# Side-chain substitutions in a minibinder against a Cloacibacterium acetyltransferase family protein

Target, an acetyltransferase family protein from Cloacibacterium (possibly one domain of it): MEFSKLVKGFEVSEEGHKIGHIEFNIVNGVMKITHTEVDKEHSGKGIATELVKIAVEYARHKNLKVKPLCSLASHVLKKDDYSDILE

Starting minibinder and first baseline: NLPPGEALVVLARMKRQAKRLLRKIRQLRREAKRRGGRRGAAIDRRLYKMQIKTIVLIILIIEAQAEARAAQ

Structure prediction before any mutation:
């Protein structure tokens, strides 16, 4: 699997085929995660969770706080390890 | 803009770090396979964290290279 930075997100591909992506906007030091999508054939493999975790790690490097605005991002970030970065 | 010399030093450091992480991931993947069980699972958890950090580091390297070109 290969991960690539987009203008407002990340995408994941396999053998040149897009299999999912995450969308976010960065406003006033806050990464707002608005959408997470994984192709039906690749669902249940933890790819969407991985996209969220990659986005959060990127936010840490950019000194951003994170606001989950989609259901999956909210679910992943409810765990204790993210209290330091949640807005 | 960062001075060109400082930007190149930072970029070279990031590339060395990524190479070290990729070598360690390969080593740990072989070890996880060899051990299996609870010990293999513990190694797999470490691998997962290292893979996330490595992916992000590679993204940051690509961004830094692009910014260096745009500043020329």
């Amino acid at each position: 699997m290969e991960f690539s930075k987009l203008v407002k997100g990340f995408e994941v591909s396999e053998e040149g085929h897009k299999i999912g992506h995450i969308e976010f906007n960065i406003v006033n030091g806050v990464m707002k995660i608005t959408h997470t999508e994984v192709d039906k054939e690749h669902s249940g493999k933890g790819i969407a969770t991985e996209l969220v975790k990659i986005a959060v790690e990127y936010a840490r490097h950019k000194n951003l706080k994170v606001k989950p605005l989609c259901s999956l991002a909210s679910h992943v970030l409810k765990k204790d390890d993210y209290s330091d970065i949640l807005e | 803009n960062l001075p060109p010399g400082e930007a190149l030093v930072v970029l070279a450091r990031m590339k060395r770090q990524a190479k070290r992480l990729l070598r360690k991931i390969r080593q740990l993947r072989r070890e996880a396979k060899r051990r299996g069980g609870r010990r293999g699972a513990a190694i797999d958890r470490r691998l997962y964290k290292m893979q996330i950090k490595t992916i992000v580091l590679i993204i940051l390297i690509i961004e830094a290279q692009a910014e260096a070109r745009a500043a020329q």

All structures and binding changes here are computed predictions, not measurements.

## Mutant 1: I55Y+E63F

Binder Ile55 rests on target Phe3 and Ile54, while binder Glu63 hydrogen-bonds to target Tyr58 and forms a salt bridge with target Lys62. Predicted affinity declines from the baseline.

Tyr55 adds target Met1, and Phe63 lies against target Lys5 and Tyr58. The added packing probably cannot repay the loss of glutamate's polar bonds.

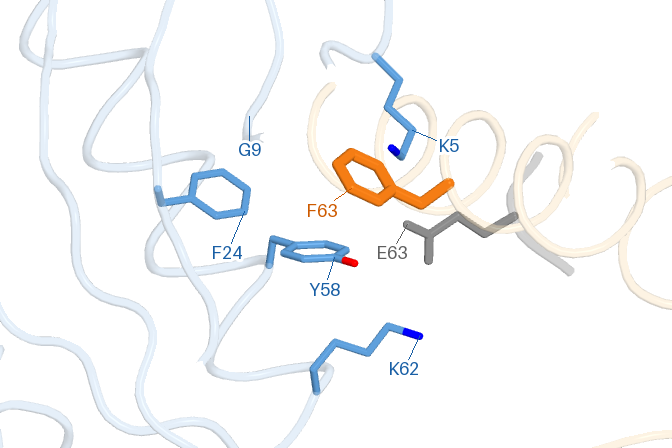
E63F (old side chain gray, new orange) with target Lys5, Tyr58 and Lys62 (blue). Here and below, any dashes link polar atoms that lie close in one sampled model; the description keeps to bonds found in a majority of the models.

## Mutant 2: Y48T+V56Y

Binder Tyr48 touches target Glu50 and Lys53; binder Val56 sits among target Ile54, Glu57, Tyr58 and His61. After these substitutions, the binder is predicted to bind far more loosely.

No reliable complex emerges. Tyrosine may crowd valine's niche, or threonine may be too short to replace Tyr48.

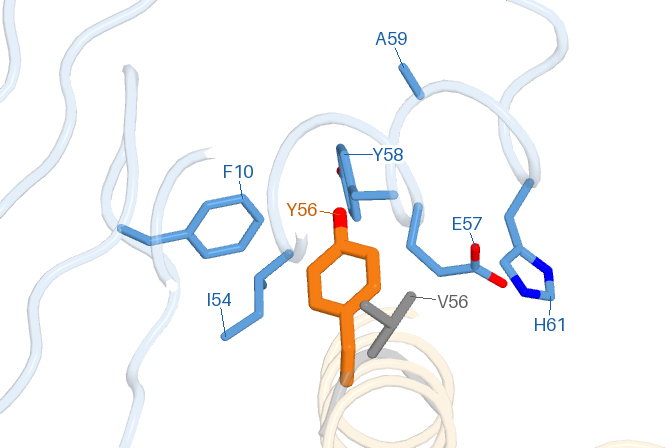
V56Y overlaid on the baseline pose, with target Ile54, Glu57, Tyr58 and His61.

## Mutant 3: Y48E+L60G

Binder Tyr48 leans on target Glu50 and Lys53, and binder Leu60 on target Tyr58 and His61. The computed effect on binding is strongly negative.

The binder's placement becomes uncertain. Glutamate could repel target Glu50, while glycine removes a packing side chain and tends to destabilize helices.

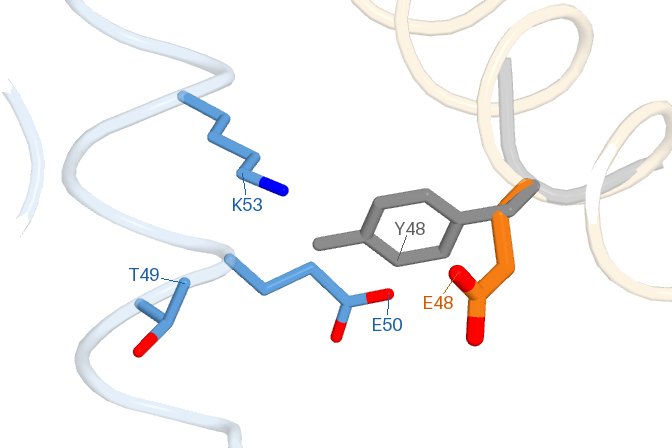
Y48E overlaid on the baseline pose, with target Thr49, Glu50 and Lys53.

## Mutant 4: Y48F+V56M+I59K

Binder Tyr48 and Val56 lie along the target helix spanning Glu50 to His61, and binder Ile59 meets target Lys5, Phe10 and Tyr58. With all three replaced, the predicted verdict is severe impairment.

There is no dependable pose to inspect. One plausible cost is burying lysine's charge against aromatic rings, near target Lys5.

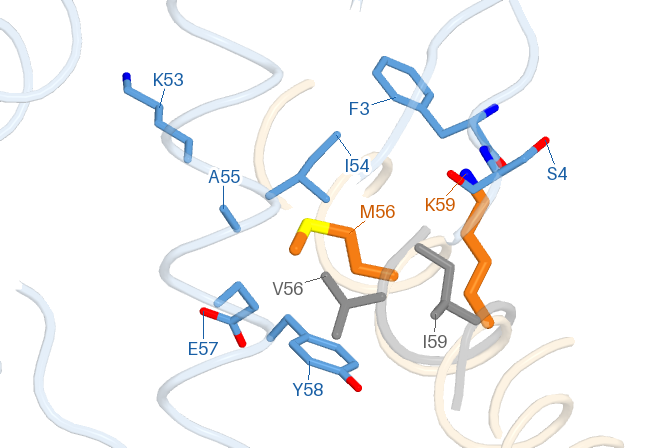
V56M+I59K overlaid on the baseline pose, with target Phe3, Ile54, Glu57 and Tyr58.

## Mutant 5: V56I+I62Q

Binder Val56 touches target Ile54, Glu57, Tyr58 and His61, whereas binder Ile62 has no consistent partner. Predicted affinity improves, and this mutant becomes the baseline.

Ile56 keeps those neighbors except His61, and Gln62 hydrogen-bonds to the target backbone at Phe3 and Lys5. Binder Arg26 and Gln51 gain hydrogen bonds to the target's Met1 backbone and Glu50, respectively. These bonds may help, though neither substitution can be credited alone.

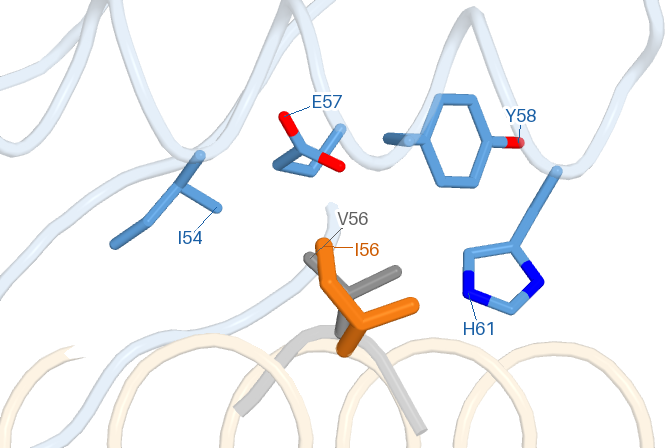
V56I with target Ile54, Glu57, Tyr58 and His61.

## Mutant 6: I56V+L60K+Q62K

In the binder, Ile56 contacts target Ile54, Glu57 and Tyr58, Leu60 grazes target Tyr58, His61 and Lys62, and Gln62 bonds to the target backbone. After the change, much looser binding is expected.

The complex cannot be modelled with confidence. Since the starting design accommodates Val56, suspicion falls on the new lysines, which target Lys5 and Lys62 could repel.

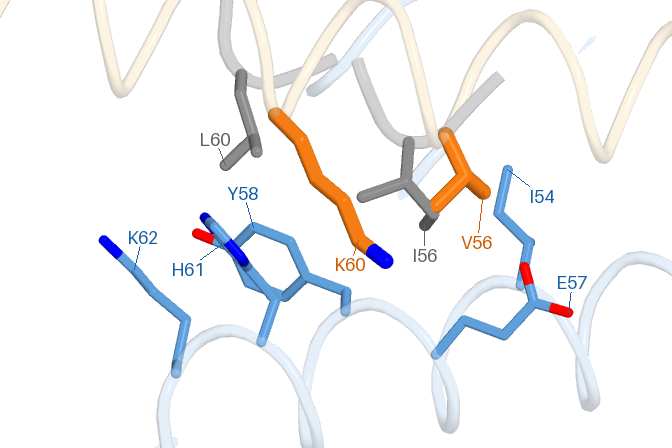
I56V+L60K with target Ile54, Tyr58, His61 and Lys62.

## Mutant 7: L60S+E63I

Binder Leu60 brushes target Tyr58, His61 and Lys62, and binder Glu63 bonds to target Tyr58 and Lys62. The modelled effect on binding is sharply negative.

Ser60 only skims target His61. Ile63 still touches target Lys5 and Tyr58 but cannot make glutamate's bonds, again suggesting that packing alone is insufficient here.

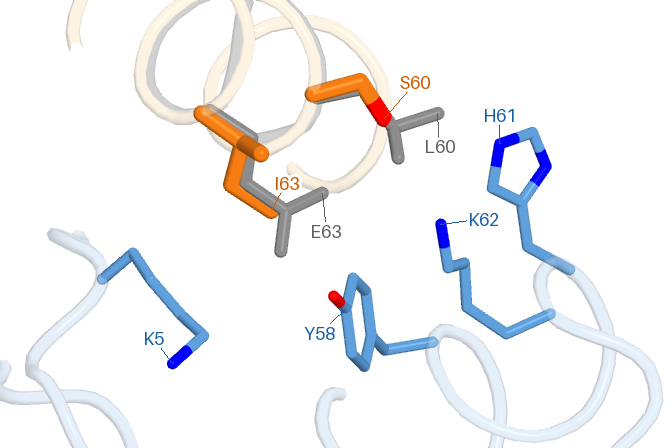
L60S+E63I with target Lys5, Tyr58, His61 and Lys62.

## Mutant 8: Q51E+I56V+I59F

Binder Gln51 hydrogen-bonds to target Glu50. Binder Ile56 touches target Ile54, Glu57 and Tyr58, and binder Ile59 touches target Lys5, Phe10 and Tyr58. If these substitutions are introduced, the predicted verdict is essentially no change, so the baseline stays.

Val56 keeps isoleucine's partners, and Phe59 spreads across target Phe3, Ser4, Lys5, Phe10 and Ile54. Glu51 sits near the like-charged target Glu50, so broader packing and repulsion may cancel.

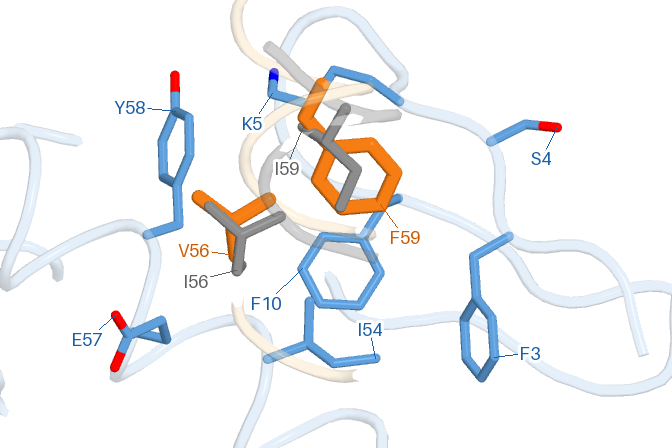
I56V+I59F with target Phe3, Lys5, Phe10, Ile54 and Tyr58.

## Mutant 9: R26Y+I58R

Arg26, on the binder's first helix, hydrogen-bonds to the backbone of target Met1; Ile58, on its second, grazes target Phe3. Predicted affinity falls far below the baseline.

Neither new residue holds a contact. Target Glu50 now hydrogen-bonds to binder Tyr48 instead of Gln51. Losing the Met1 bond, or placing a charge near target Phe3, could be responsible.

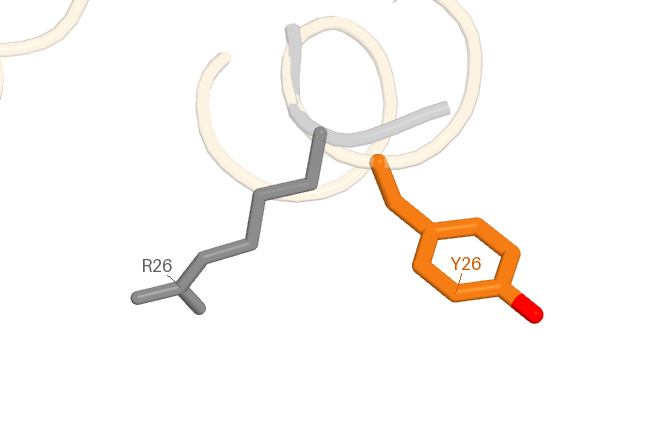
R26Y, with the baseline binder overlaid on the mutant's pose and no target residue close enough to draw.

## Mutant 10: K19L+R26K+Q62F

Binder Lys19 brushes target Glu2. Binder Arg26 bonds to the target backbone at Met1, and binder Gln62 at Phe3 and Lys5. Once they are replaced, the binder is predicted to bind more loosely.

Leu19 has no lasting partner, Lys26 scarcely reaches target Met1, and Phe62 rests on target Ser4. Binder Tyr48, Gln51 and Ile56 also lose contacts, so the cost may be spread across the interface.

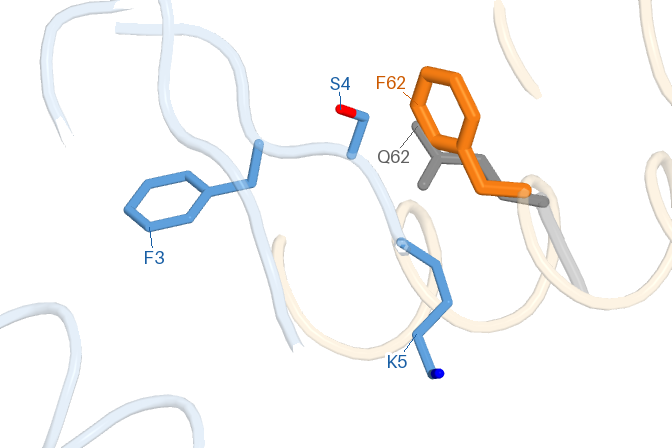
Q62F with target Phe3, Ser4 and Lys5.

## Mutant 11: Q51E+I55V+Q62E

Binder Gln51 and Gln62 bond to target Glu50 and the target backbone, respectively, while binder Ile55 covers target Phe3 and Ile54. The computed effect on binding is negative.

Val55 keeps the same partners, but neither glutamate retains glutamine's hydrogen bonds. Thinner packing or poorly paired charges could explain the decline.

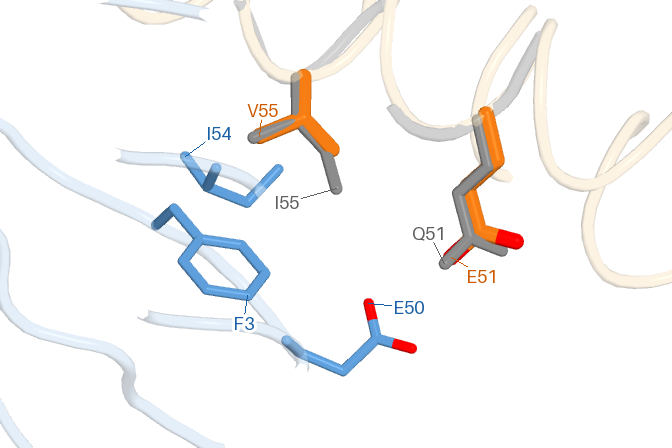
Q51E+I55V with target Phe3, Glu50 and Ile54.

## Mutant 12: I56V+Q62G+Q65E

In the binder, Ile56 meets target Ile54, Glu57 and Tyr58, Gln62 bonds to the backbone of target Phe3 and Lys5, and Gln65 has no stable contact. With these substitutions, the predicted verdict is improvement, making this the new baseline.

Val56 regains target His61, binder Ile52 adds target Glu50 and Lys53, and the binder's own Lys53 reaches target Glu57. Neither Gly62 nor Glu65 steadily engages the target, so Gln62's bonds appear dispensable. The helix may seat better, but the contacts do not reveal which substitution matters.

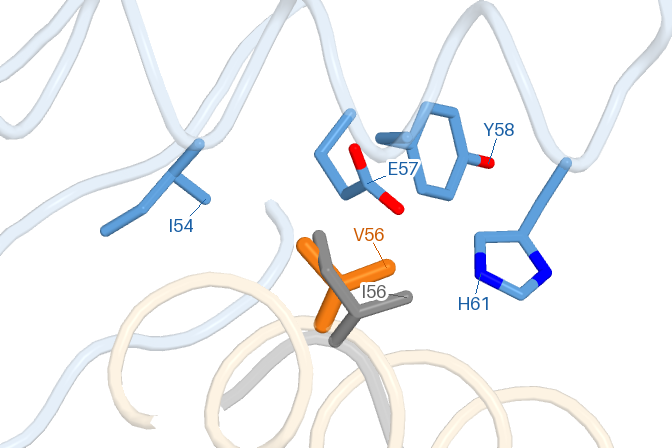
I56V with target Ile54, Glu57, Tyr58 and His61.

## Mutant 13: V56Y+L60I+E63A

Binder Val56 and Leu60 both touch target Tyr58 and His61, and binder Glu63 bonds to target Tyr58 and Lys62. Expected affinity drops steeply from the new baseline.

No trustworthy arrangement is found. As in mutant 2, tyrosine may be too bulky at binder position 56, and alanine cannot supply glutamate's bonds.

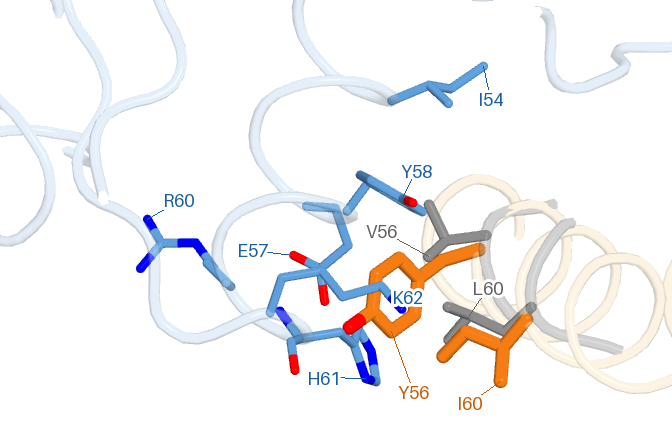
V56Y+L60I overlaid on the baseline pose, with target Ile54, Glu57, Tyr58 and His61.

## Mutant 14: I59R+E63K

Binder Ile59 nestles against target Phe10 and Tyr58, and binder Glu63 pairs with target Tyr58 and Lys62. After both substitutions, far weaker binding is predicted.

The binder adopts a different pose in which neither new residue keeps a target contact. Arginine probably suits the aromatic patch poorly, and lysine could turn attraction to target Lys62 into repulsion.

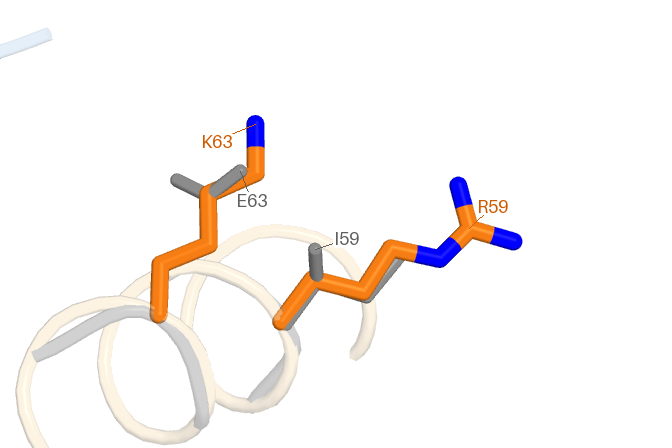
I59R+E63K, with the baseline binder overlaid on the mutant's pose and no target residue close enough to draw.

## Mutant 15: I55K+E63H

Binder Ile55 lies on target Phe3 and Ile54, while binder Glu63 bonds to target Tyr58 and Lys62. The predicted effect on binding is strongly negative.

Lys55 keeps isoleucine's partners and forms a salt bridge with target Glu50, which loses its bond to binder Gln51. His63 touches target Lys5 and Tyr58 without glutamate's bonds. The new salt bridge apparently cannot offset these losses.

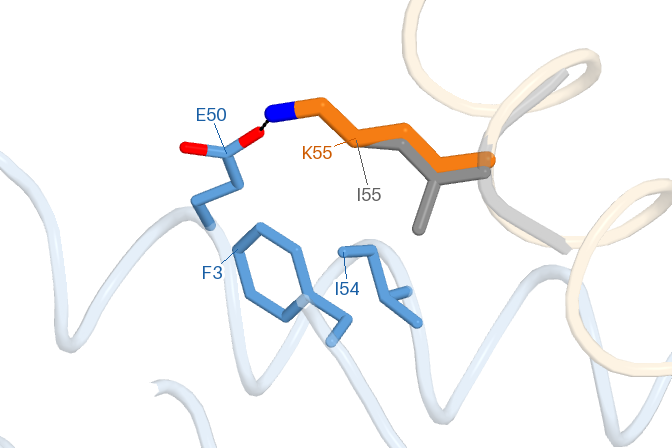
I55K with target Phe3, Glu50 and Ile54.

## Mutant 16: Y48F+I55K+I59K

Binder Tyr48 contacts target Glu50 and Lys53, and binder Ile55 and Ile59 together cover target Phe3, Phe10, Ile54 and Tyr58. If all three change, the computed verdict is major impairment.

The prediction settles on no convincing pose. Burying two lysines on this hydrophobic surface seems a likelier cause than removing Tyr48's hydroxyl.

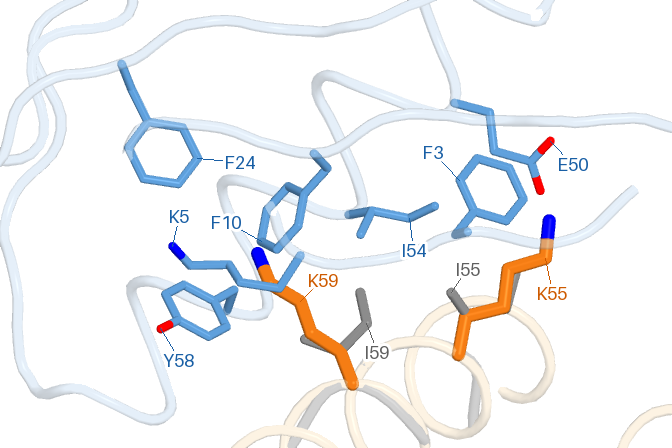
I55K+I59K overlaid on the baseline pose, with target Phe3, Phe10, Ile54 and Tyr58.

## Mutant 17: Y48W+L60F+E63S

In the binder, Tyr48 meets target Glu50 and Lys53, Leu60 meets target Tyr58 and His61, and Glu63 bonds to target Tyr58 and Lys62. Modelled affinity declines greatly from the baseline.

Trp48 rests on target Thr49 and Lys53, and Phe60 adds target Lys62. Ser63 has no regular partner, and binder Val56 loses target Tyr58 and His61. The larger rings may disturb neighboring packing, compounding the loss of glutamate.

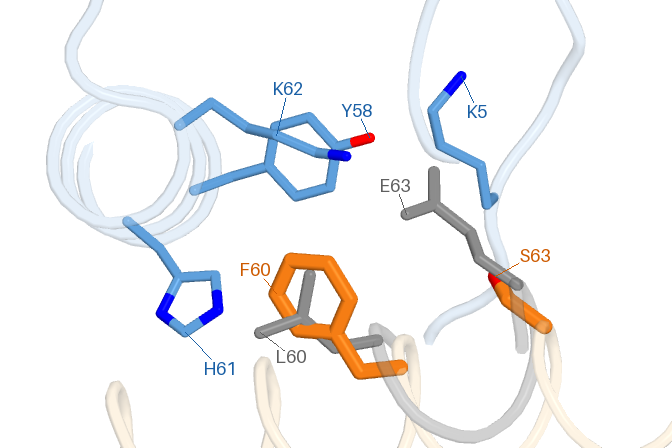
L60F+E63S with target Lys5, Tyr58, His61 and Lys62.

## Mutant 18: I55V+V56E+E63G

In the binder, Ile55 touches target Phe3 and Ile54, Val56 sits among target Ile54, Glu57, Tyr58 and His61, and Glu63 bonds to target Tyr58 and Lys62. After these substitutions, the binder is expected to hold much more loosely.

Its position on the target is unresolved. Glu56 would put a negative charge beside target Glu57, and Gly63 would forfeit the polar bonds; both plausibly contribute.

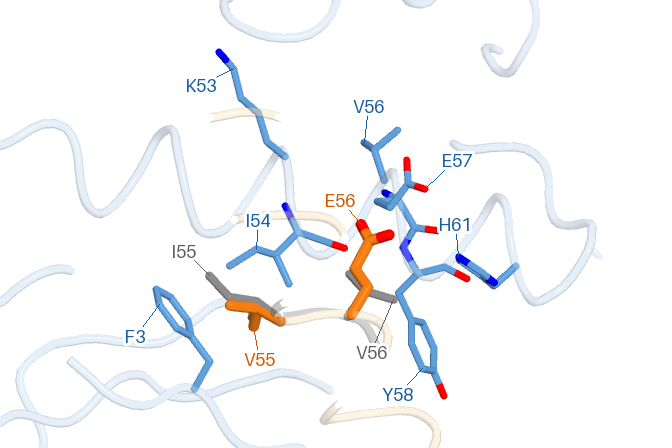
I55V+V56E overlaid on the baseline pose, with target Phe3, Ile54, Glu57 and Tyr58.

## What this target wants from a binder

The best design overall is mutant 12: NLPPGEALVVLARMKRQAKRLLRKIRQLRREAKRRGGRRGAAIDRRLYKMQIKTIVLIILIGEAEAEARAAQ

Its modelled interface is confident, and its predicted binding is far better than the starting design's. Because position 56 returns to valine, the net change is I62G+Q65E. Neither residue steadily touches the target, so direct contacts do not explain the gain.

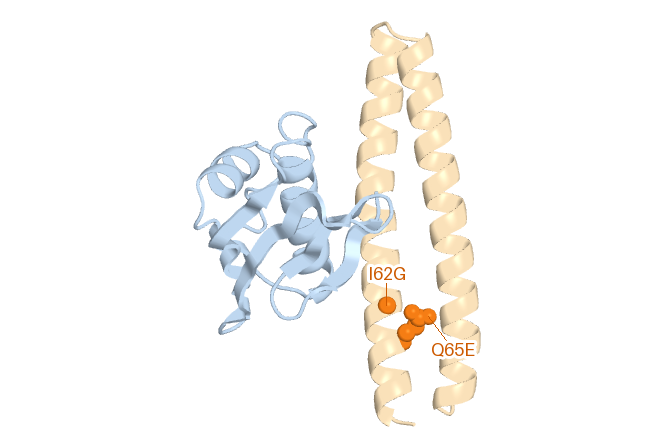
The final complex, with the target pale blue, the binder pale orange and side chains that differ from the start as orange spheres.

The predictions favor a hydrophobic stripe on the binder's second helix, formed by Ile52, Ile55, Val56, Ile59 and Leu60, covering target Phe3, Phe10, Ile54, Tyr58 and His61. Binder position 56 appears to suit compact valine or isoleucine, while position 59 accepts phenylalanine in one combination. Position 52 is never varied.

Around this stripe, they favor keeping binder Glu63 for its bonds to target Tyr58 and Lys62, and binder Tyr48 against target Glu50 and Lys53. Binder Gln51 and Arg26 add hydrogen bonds to target Glu50 and the Met1 backbone. Every mutant that replaces binder Tyr48, Leu60 or Glu63 is predicted to bind worse, although substitutions always come in groups, so individual preferences remain inferences.

The predictions disfavor charged side chains at binder positions 55, 56, 59 and 60, tyrosine at 56, and exchanging Glu63's polar bonds for packing alone.